Engineer: A tyrosine on one of the target's helices sits among several of my nanobody's side chains. The target is the TrpR-like protein YerC/YecD from Bacillota.

Target sequence: MKELLANRETRQLLEAVLQLHSIDEAAAFFADIGTVAELKSLAQRLEVARLLKSNATYAQIEALTGASTATISRVKRFLQYGAGGYELILPRLPE

Starting nanobody, numbered sequentially rather than by an antibody scheme: QVQLQESGGGLVQPGGSLRLSCAASGFTFSDAHMRWYRQAPGEEREFVAFINDGGGLTNYADSVKGRFTISRDNGKNTLYLQMNSLKPEDTAVYFCVAILTPDDPSWGQGTQVTVSS

In silico complex, binder last:
Amino acid sequence: MKELLANRETRQLLEAVLQLHSIDEAAAFFADIGTVAELKSLAQRLEVARLLKSNATYAQIEALTGASTATISRVKRFLQYGAGGYELILPRLPE
Amino acid sequence: QVQLQESGGGLVQPGGSLRLSCAASGFTFSDAHMRWYRQAPGEEREFVAFINDGGGLTNYADSVKGRFTISRDNGKNTLYLQMNSLKPEDTAVYFCVAILTPDDPSWGQGTQVTVSS
């Protein structure tokens, strides 16, 4: 984590994210900088994390999101032992 | 080799306070995210608190919010947990966990906290 924040370009990207103030602004920025596949993959991981926090089973998560078992296990590991990003953001999101 | 040694546990009355410490060695402490977990007899390990590598981001389990404060001193390679307003439900073995990568968390041996009326 510390090494990633020391990278000037990475820090600049994070600063740009902090300047987004609406869903329309975020959609425009991510549509320009990312691919549809990249955005879908990130969205899938976030939904997997939400479902794991609500105690959904792996079978339920696979059915609802299409995520593989490997993806679900990786998200669970980061929910438990990651940088705290999922735990920070999930309670802030609208239902 | 990562080494984590917890201390500061003990017996305390309800409403009391304890401060846990975790001395770290064998890795660059300032590169690790740190967590406290706890385990009561017959229970699974439970998340207590998180602090990121720089100390700028913290998070707590709902059961301890407002009563517990996680902190770190990267100059002393030490993680802390200040526990106030202790309840019998807080009785558990408390574990220091160092995370350089989510794939390989390192666990201390734990320190016992007993809150008894």
């Amino acid at each position: 984590m510390k090494e990633l924040l020391a990278n000037r370009e990475t820090r600049q990207l994070l600063e740009a994210v902090l300047q987004l103030h609406s869903i329309d602004e975020a959609a425009a920025f991510f549509a320009d900088i990312g691919t549809v596949a990249e955005l879908k993959s990130l969205a899938q991981r976030l939904e997997v994390a939400r479902l794991l926090k609500s105690n959904a089973t792996y079978a339920q998560i696979e059915a609802l999101t299409g995520a593989s078992t490997a993806t679900i296990s990786r998200v669970k590991r980061f929910l438990q032992y990651g940088a705290g990003g999922y735990e920070l953001i999930l309670p802030r999101l609208p239902e | 080799q990562v080494q984590l040694q917890e201390s500061g546990g003990g017996l305390v009355q309800p409403g009391g306070s304890l401060r846990l410490s975790c001395a770290a060695s064998g890795f660059t402490f300032s590169d690790a995210h740190m967590r406290w977990y706890r385990q009561a007899p017959g229970e699974e390990r439970e998340f207590v608190a998180f602090i990121n590598d720089g100390g700028g981001l913290t998070n707590y389990a709902d059961s301890v919010k407002g009563r517990f404060t996680i902190s770190r001193d990267n100059g002393k390679n030490t993680l802390y947990l200040q526990m106030n307003s202790l309840k019998p439900e807080d009785t558990a073995v408390y574990f220091c966990v160092a995370i350089l990568t989510p794939d390989d968390p390192s666990w201390g041996q734990g320190t016992q906290v007993t809150v008894s009326s």

Analyst: That tyrosine is target Y81, touched by binder Y37, I99, P102, P105 and W107. Binder R35 hydrogen-bonds to target Q80's backbone, while CDR2 lies against target M1, A83, G84 and L88. All structures and binding changes here are computed, not measured.

Engineer: Is I99V+P102A something I'd regret ordering, binding-wise?

Analyst: Not really; predicted binding is about unchanged. Both smaller CDR3 residues still touch target Y81, apparently enough, though position 102 loses target R77. The starting design stays.

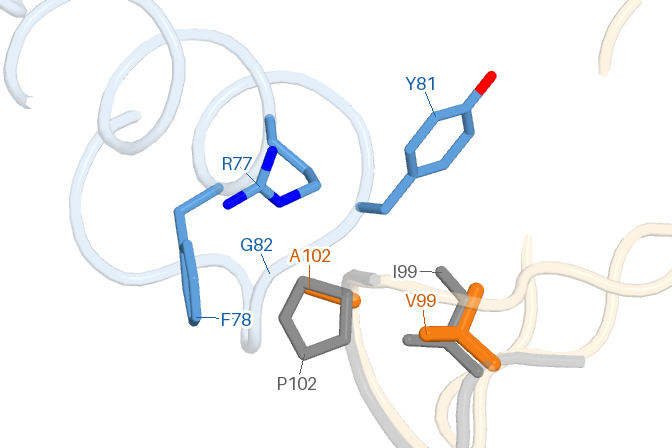
I99V+P102A near target R77, F78 and Y81, with old side chains gray, new ones orange and target residues blue. Only one of the repeated predictions is pictured each time, with dashes for its possible hydrogen bonds; the text goes by what most predictions agree on, which may be fewer bonds.

Engineer: What's the verdict on S30D+F50L+N59Y+P105V?

Analyst: Favorable: stronger predicted binding, making this the best design so far. In CDR2, N59 only grazed target E87; Y59 hydrogen-bonds to its backbone and lies against E87 and L88. D30 in CDR1 gains a backbone hydrogen bond to target K2. L50 keeps target G84 but loses A83, and V105 keeps Y81. The added contacts plausibly help, but no mutation is isolated.

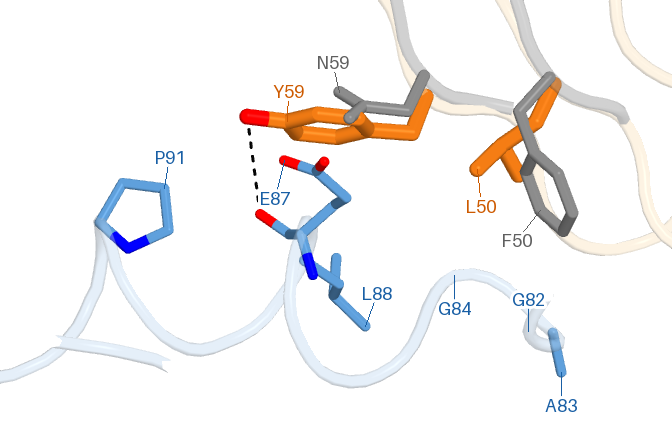
F50L+N59Y near target A83, G84, E87 and L88.

Engineer: How's binding affected by R35P+V105L?

Analyst: Very negatively in the prediction, with no reliable placement on the target. R35 in CDR1 was hydrogen-bonding to the backbone of target L79, Q80 and G82, which proline cannot do. A larger residue at 105, beside target Y81, may also contribute.

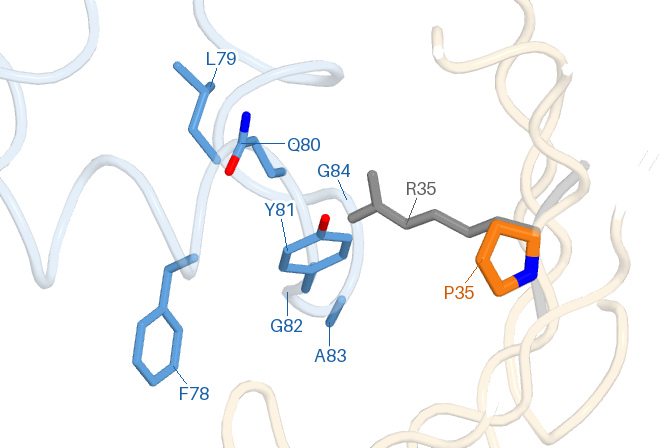
R35P near target L79, Q80 and G82.

Engineer: Does R35I+D53H+L57P+Y59L leave binding intact?

Analyst: No, predicted binding falls sharply, and the docking is uncertain. Isoleucine and leucine side chains cannot replace the hydrogen bonds of R35 and Y59. CDR2's contacts from D53 to target M1 and K2, and from L57 to L88, are also at risk.

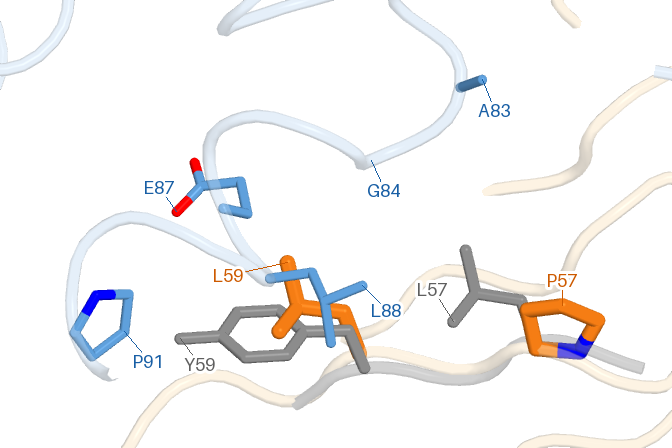
L57P+Y59L laid onto the earlier design's pose, near target G84, E87 and L88.

Engineer: Would I regret ordering L50F+P102R?

Analyst: Probably; modelled binding is far worse, without a trustworthy pose. The starting design accommodated F50, so I suspect R102, which replaces a proline against target F78 and Y81 with positive charge near R74 and R77.

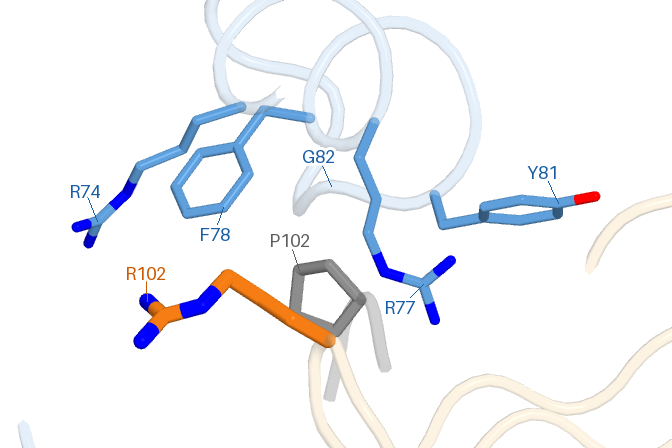
P102R near target R74, R77, F78 and Y81.

Engineer: What's the verdict on D31T+Y59K?

Analyst: Unfavorable: weaker predicted binding. K59 touches target E87 but loses the backbone hydrogen bond and L88, so opposite charge alone seems insufficient. In CDR1, T31 gives up D31's faint contact with target K2.

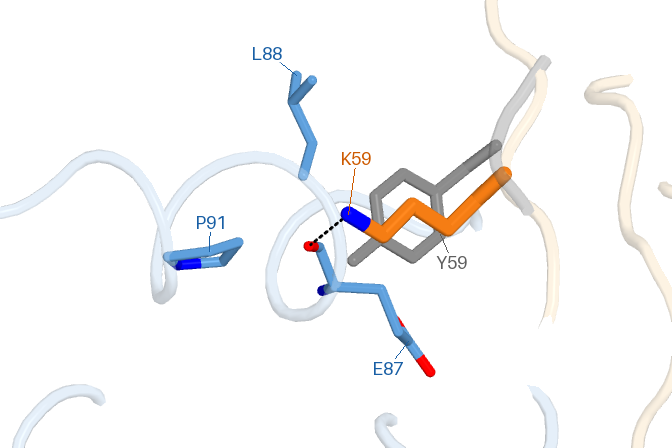
Y59K near target E87, L88 and P91.

Engineer: How does Y59W+P102Q affect binding?

Analyst: Negatively, by the prediction. W59 extends to target P91 but loses the hydrogen bond to E87. Q102 contacts target R77 and F78 but leaves Y81. Either loss could outweigh the extra reach.

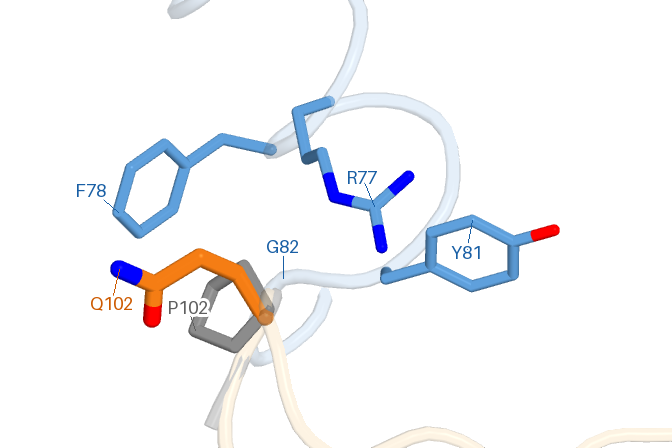
P102Q near target R77, F78 and Y81.

Engineer: Does binding survive D30H+L50V+D53Q+D103N?

Analyst: No, it is predicted to be much weaker, with no dependable pose. D30 and D53 contacted target K2, and CDR3's D103 formed a salt bridge with R77. Removing acids facing basic residues may be costly, as may shortening L50 over target G84.

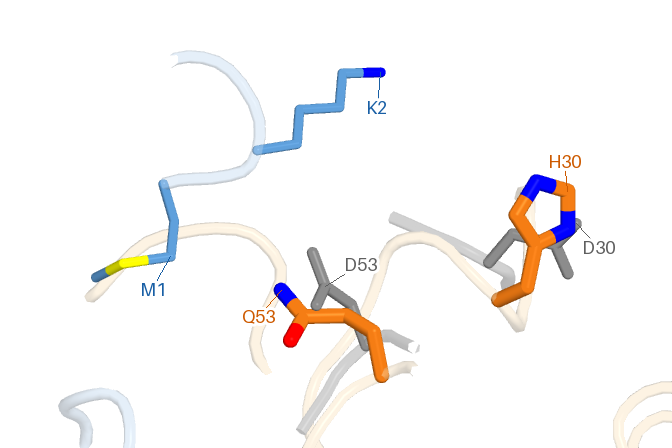
D30H+D53Q near target M1 and K2.

Engineer: Would I regret D30H+D31Y+D53N+P102V?

Analyst: Not really; predicted binding barely moves, and the best design so far stands. H30 and Y31 make no lasting contact, and N53 only brushes target M1 and K2. V102 adds packing against target R77 while keeping F78 and Y81, perhaps offsetting those losses.

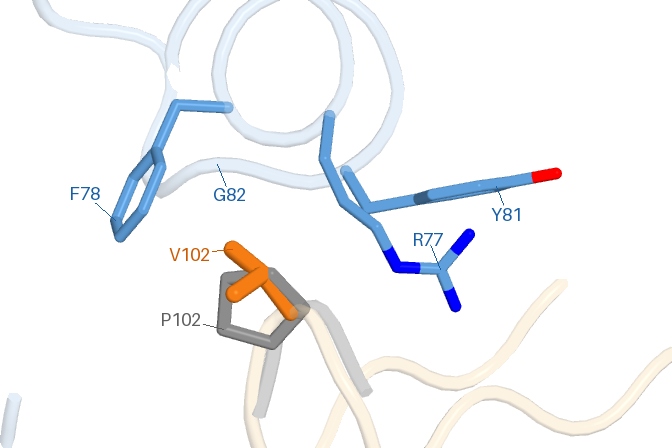
P102V near target R77, F78 and Y81.

Engineer: What's the verdict on H33N+P102V?

Analyst: Favorable: predicted binding strengthens, and both mutations carry forward. Branched, nonpolar V102 again lies against target R77, F78 and Y81, and binder D103 gains a salt bridge to R74. N33 in CDR1 loses target M1 and barely reaches A83. The contacts point toward valine, though it isn't tested alone.

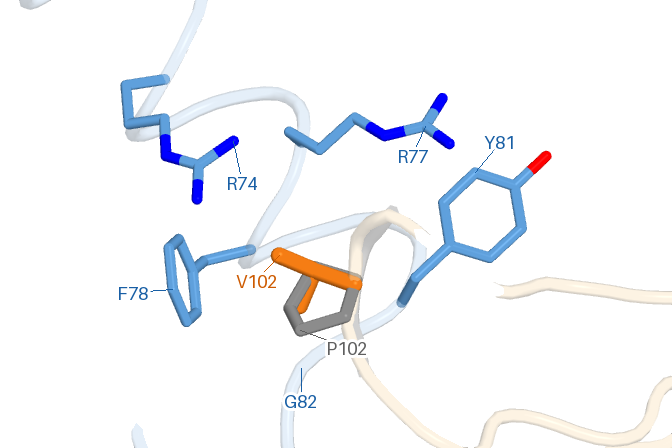
P102V near target R74, R77, F78 and Y81.

Engineer: How's binding affected by R35Q+Y59D?

Analyst: Very negatively in the model, which finds no convincing complex. Glutamine is probably too short to reproduce R35's bonds to the target backbone, and D59 trades a ring for negative charge beside target E87.

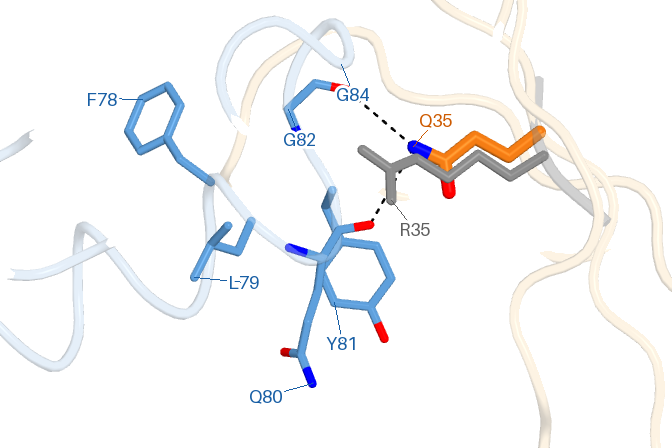
R35Q near target L79, Q80, Y81 and G82.

Engineer: Does R35L+D53E+Y59F+I99M leave binding intact?

Analyst: No, expected binding drops steeply and the pose is unresolved. L35 and F59 lack the polar groups that reached the target backbone. E53 and M99 lengthen side chains beside target K2 and Y81, so the cause can't be singled out.

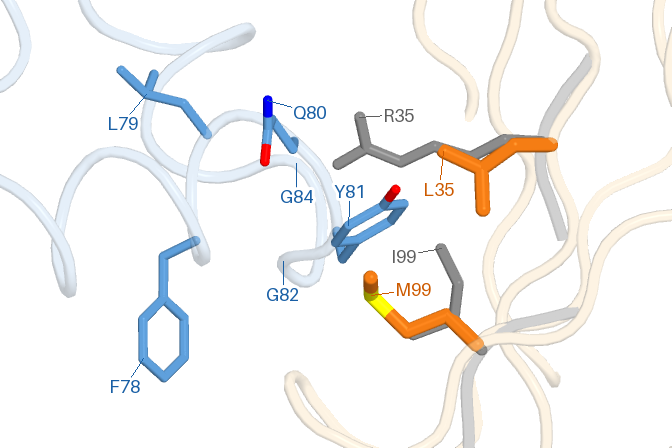
R35L+I99M laid onto the earlier design's pose, near target L79, Q80, Y81 and G82.

Engineer: Is N52V+L57F an order I'd regret?

Analyst: No, predicted binding improves, so this becomes the best design so far. In CDR2, N52 had no stable contact, whereas V52 rests on target M1. F57 keeps target L88 and also covers G84, where the absent side chain probably leaves room for a ring. Binder W107, in the framework, gains a hydrogen bond to target Y81.

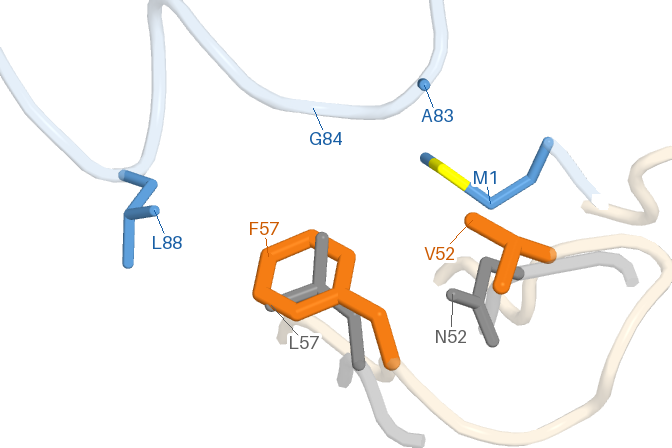
N52V+L57F near target M1, G84 and L88.

Engineer: What's the verdict on D53S+Y59N+I99A+V105E?

Analyst: Unfavorable: much weaker predicted binding. S53 loses target M1 and K2, and N59 hydrogen-bonds to E87 but no longer packs against it or L88. A99 and E105 still touch target Y81, and E105 forms a salt bridge with R77. New polar contacts apparently don't repay the losses around CDR2.

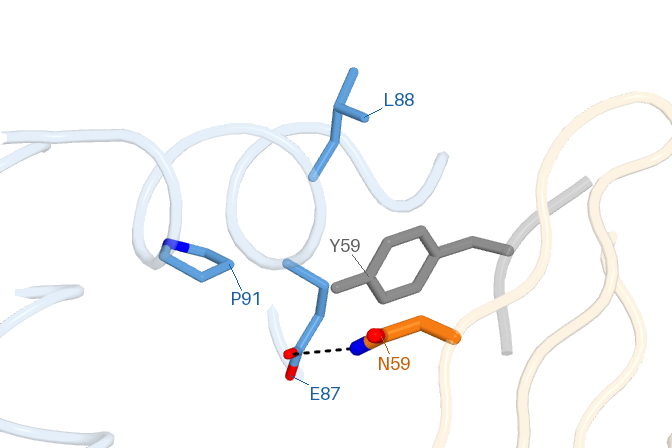
Y59N near target E87, L88 and P91.

Engineer: How does D31R+I99L affect binding?

Analyst: Negatively, as modelled. D31 had acquired a salt bridge with target K2; R31 pairs with E3 instead, while binder D30 takes over K2. L99 still touches target Y81, but W107's hydrogen bond to it disappears. These exchanges don't clearly explain the decline.

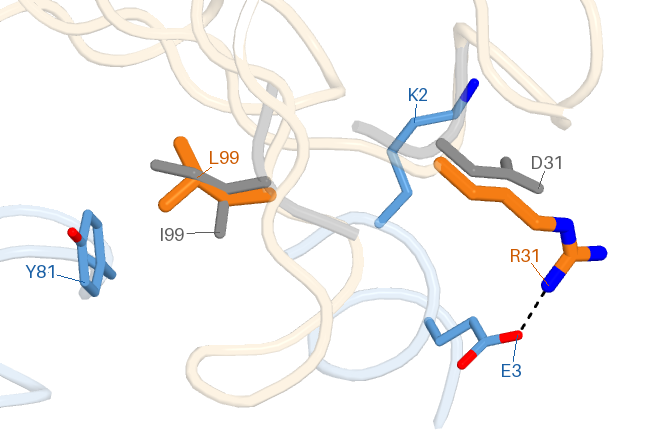
D31R+I99L near target K2, E3 and Y81.

Engineer: Does D31Q+R35N+D53F+V102L preserve binding?

Analyst: No, predicted binding is far poorer, with no credible docking. This mutant removes acids contacting target K2, shortens R35's reach toward the target backbone, and enlarges V102 against F78 and Y81. Any could contribute.

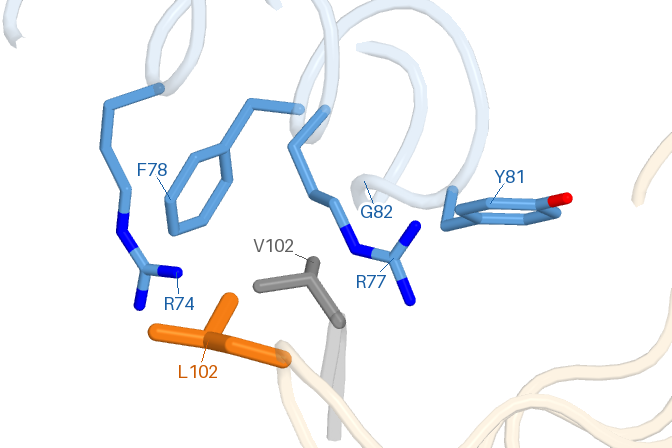
V102L laid onto the earlier design's pose, near target R77, F78 and Y81.

Engineer: Would I regret ordering D30T+Y59H?

Analyst: Not really; computed binding is similar, so neither mutation is kept. T30 retains the backbone hydrogen bond to target K2 and adds side-chain bonding. H59 touches target E87 but loses its backbone bond and L88. Either T30 compensates or those tyrosine contacts are dispensable here.

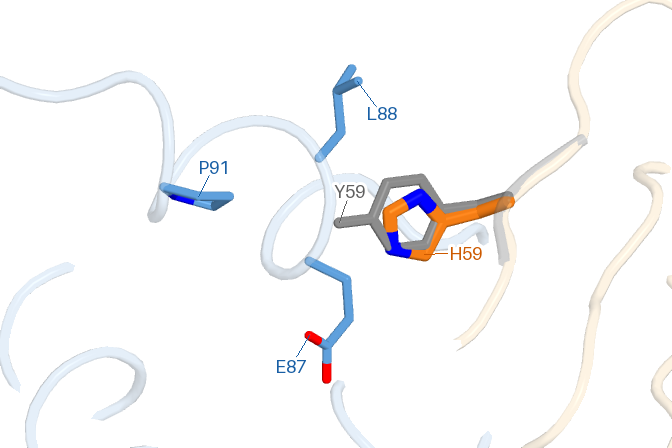
Y59H near target E87, L88 and P91.

Engineer: Which design comes out best overall?

Analyst: The one carrying S30D+H33N+F50L+N52V+L57F+N59Y+P102V+P105V, with a confidently modelled interface and far better predicted binding than the start.

Final sequence: QVQLQESGGGLVQPGGSLRLSCAASGFTFDDANMRWYRQAPGEEREFVALIVDGGGFTYYADSVKGRFTISRDNGKNTLYLQMNSLKPEDTAVYFCVAILTVDDVSWGQGTQVTVSS

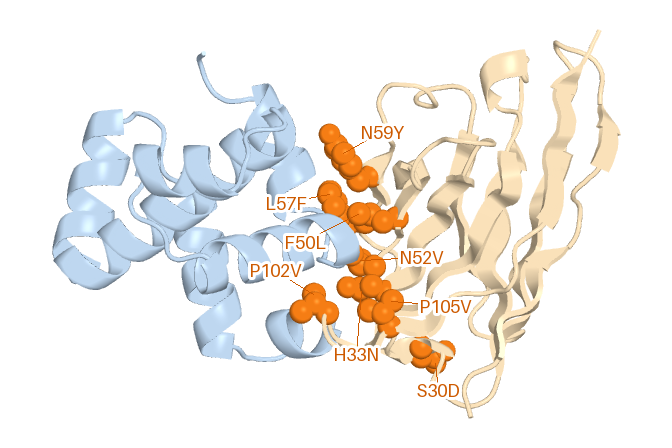
The final complex, with the target pale blue, the binder pale orange and side chains that differ from the start as orange spheres.

Engineer: So what does this target want from a binder?

Analyst: The predictions favor surrounding target Y81 with nonpolar binder residues, I99, V102, V105 and W107, while R35 and Y37 hydrogen-bond to the nearby target backbone. Every mutant replacing R35 fares far worse, though each carries other mutations.

In CDR2, they favor V52 on target M1, L50 on A83, an aromatic F57 over G84 and L88, and Y59 along E87 and L88, with histidine there possibly tolerable. Acids suit the basic patches: binder D103 facing target R74 and R77, and D31 and D53 near K2, with position 30 more permissive.

The predictions argue against replacing R35, putting charge at 59, or using long side chains at 102, though all of that evidence comes from combined mutations.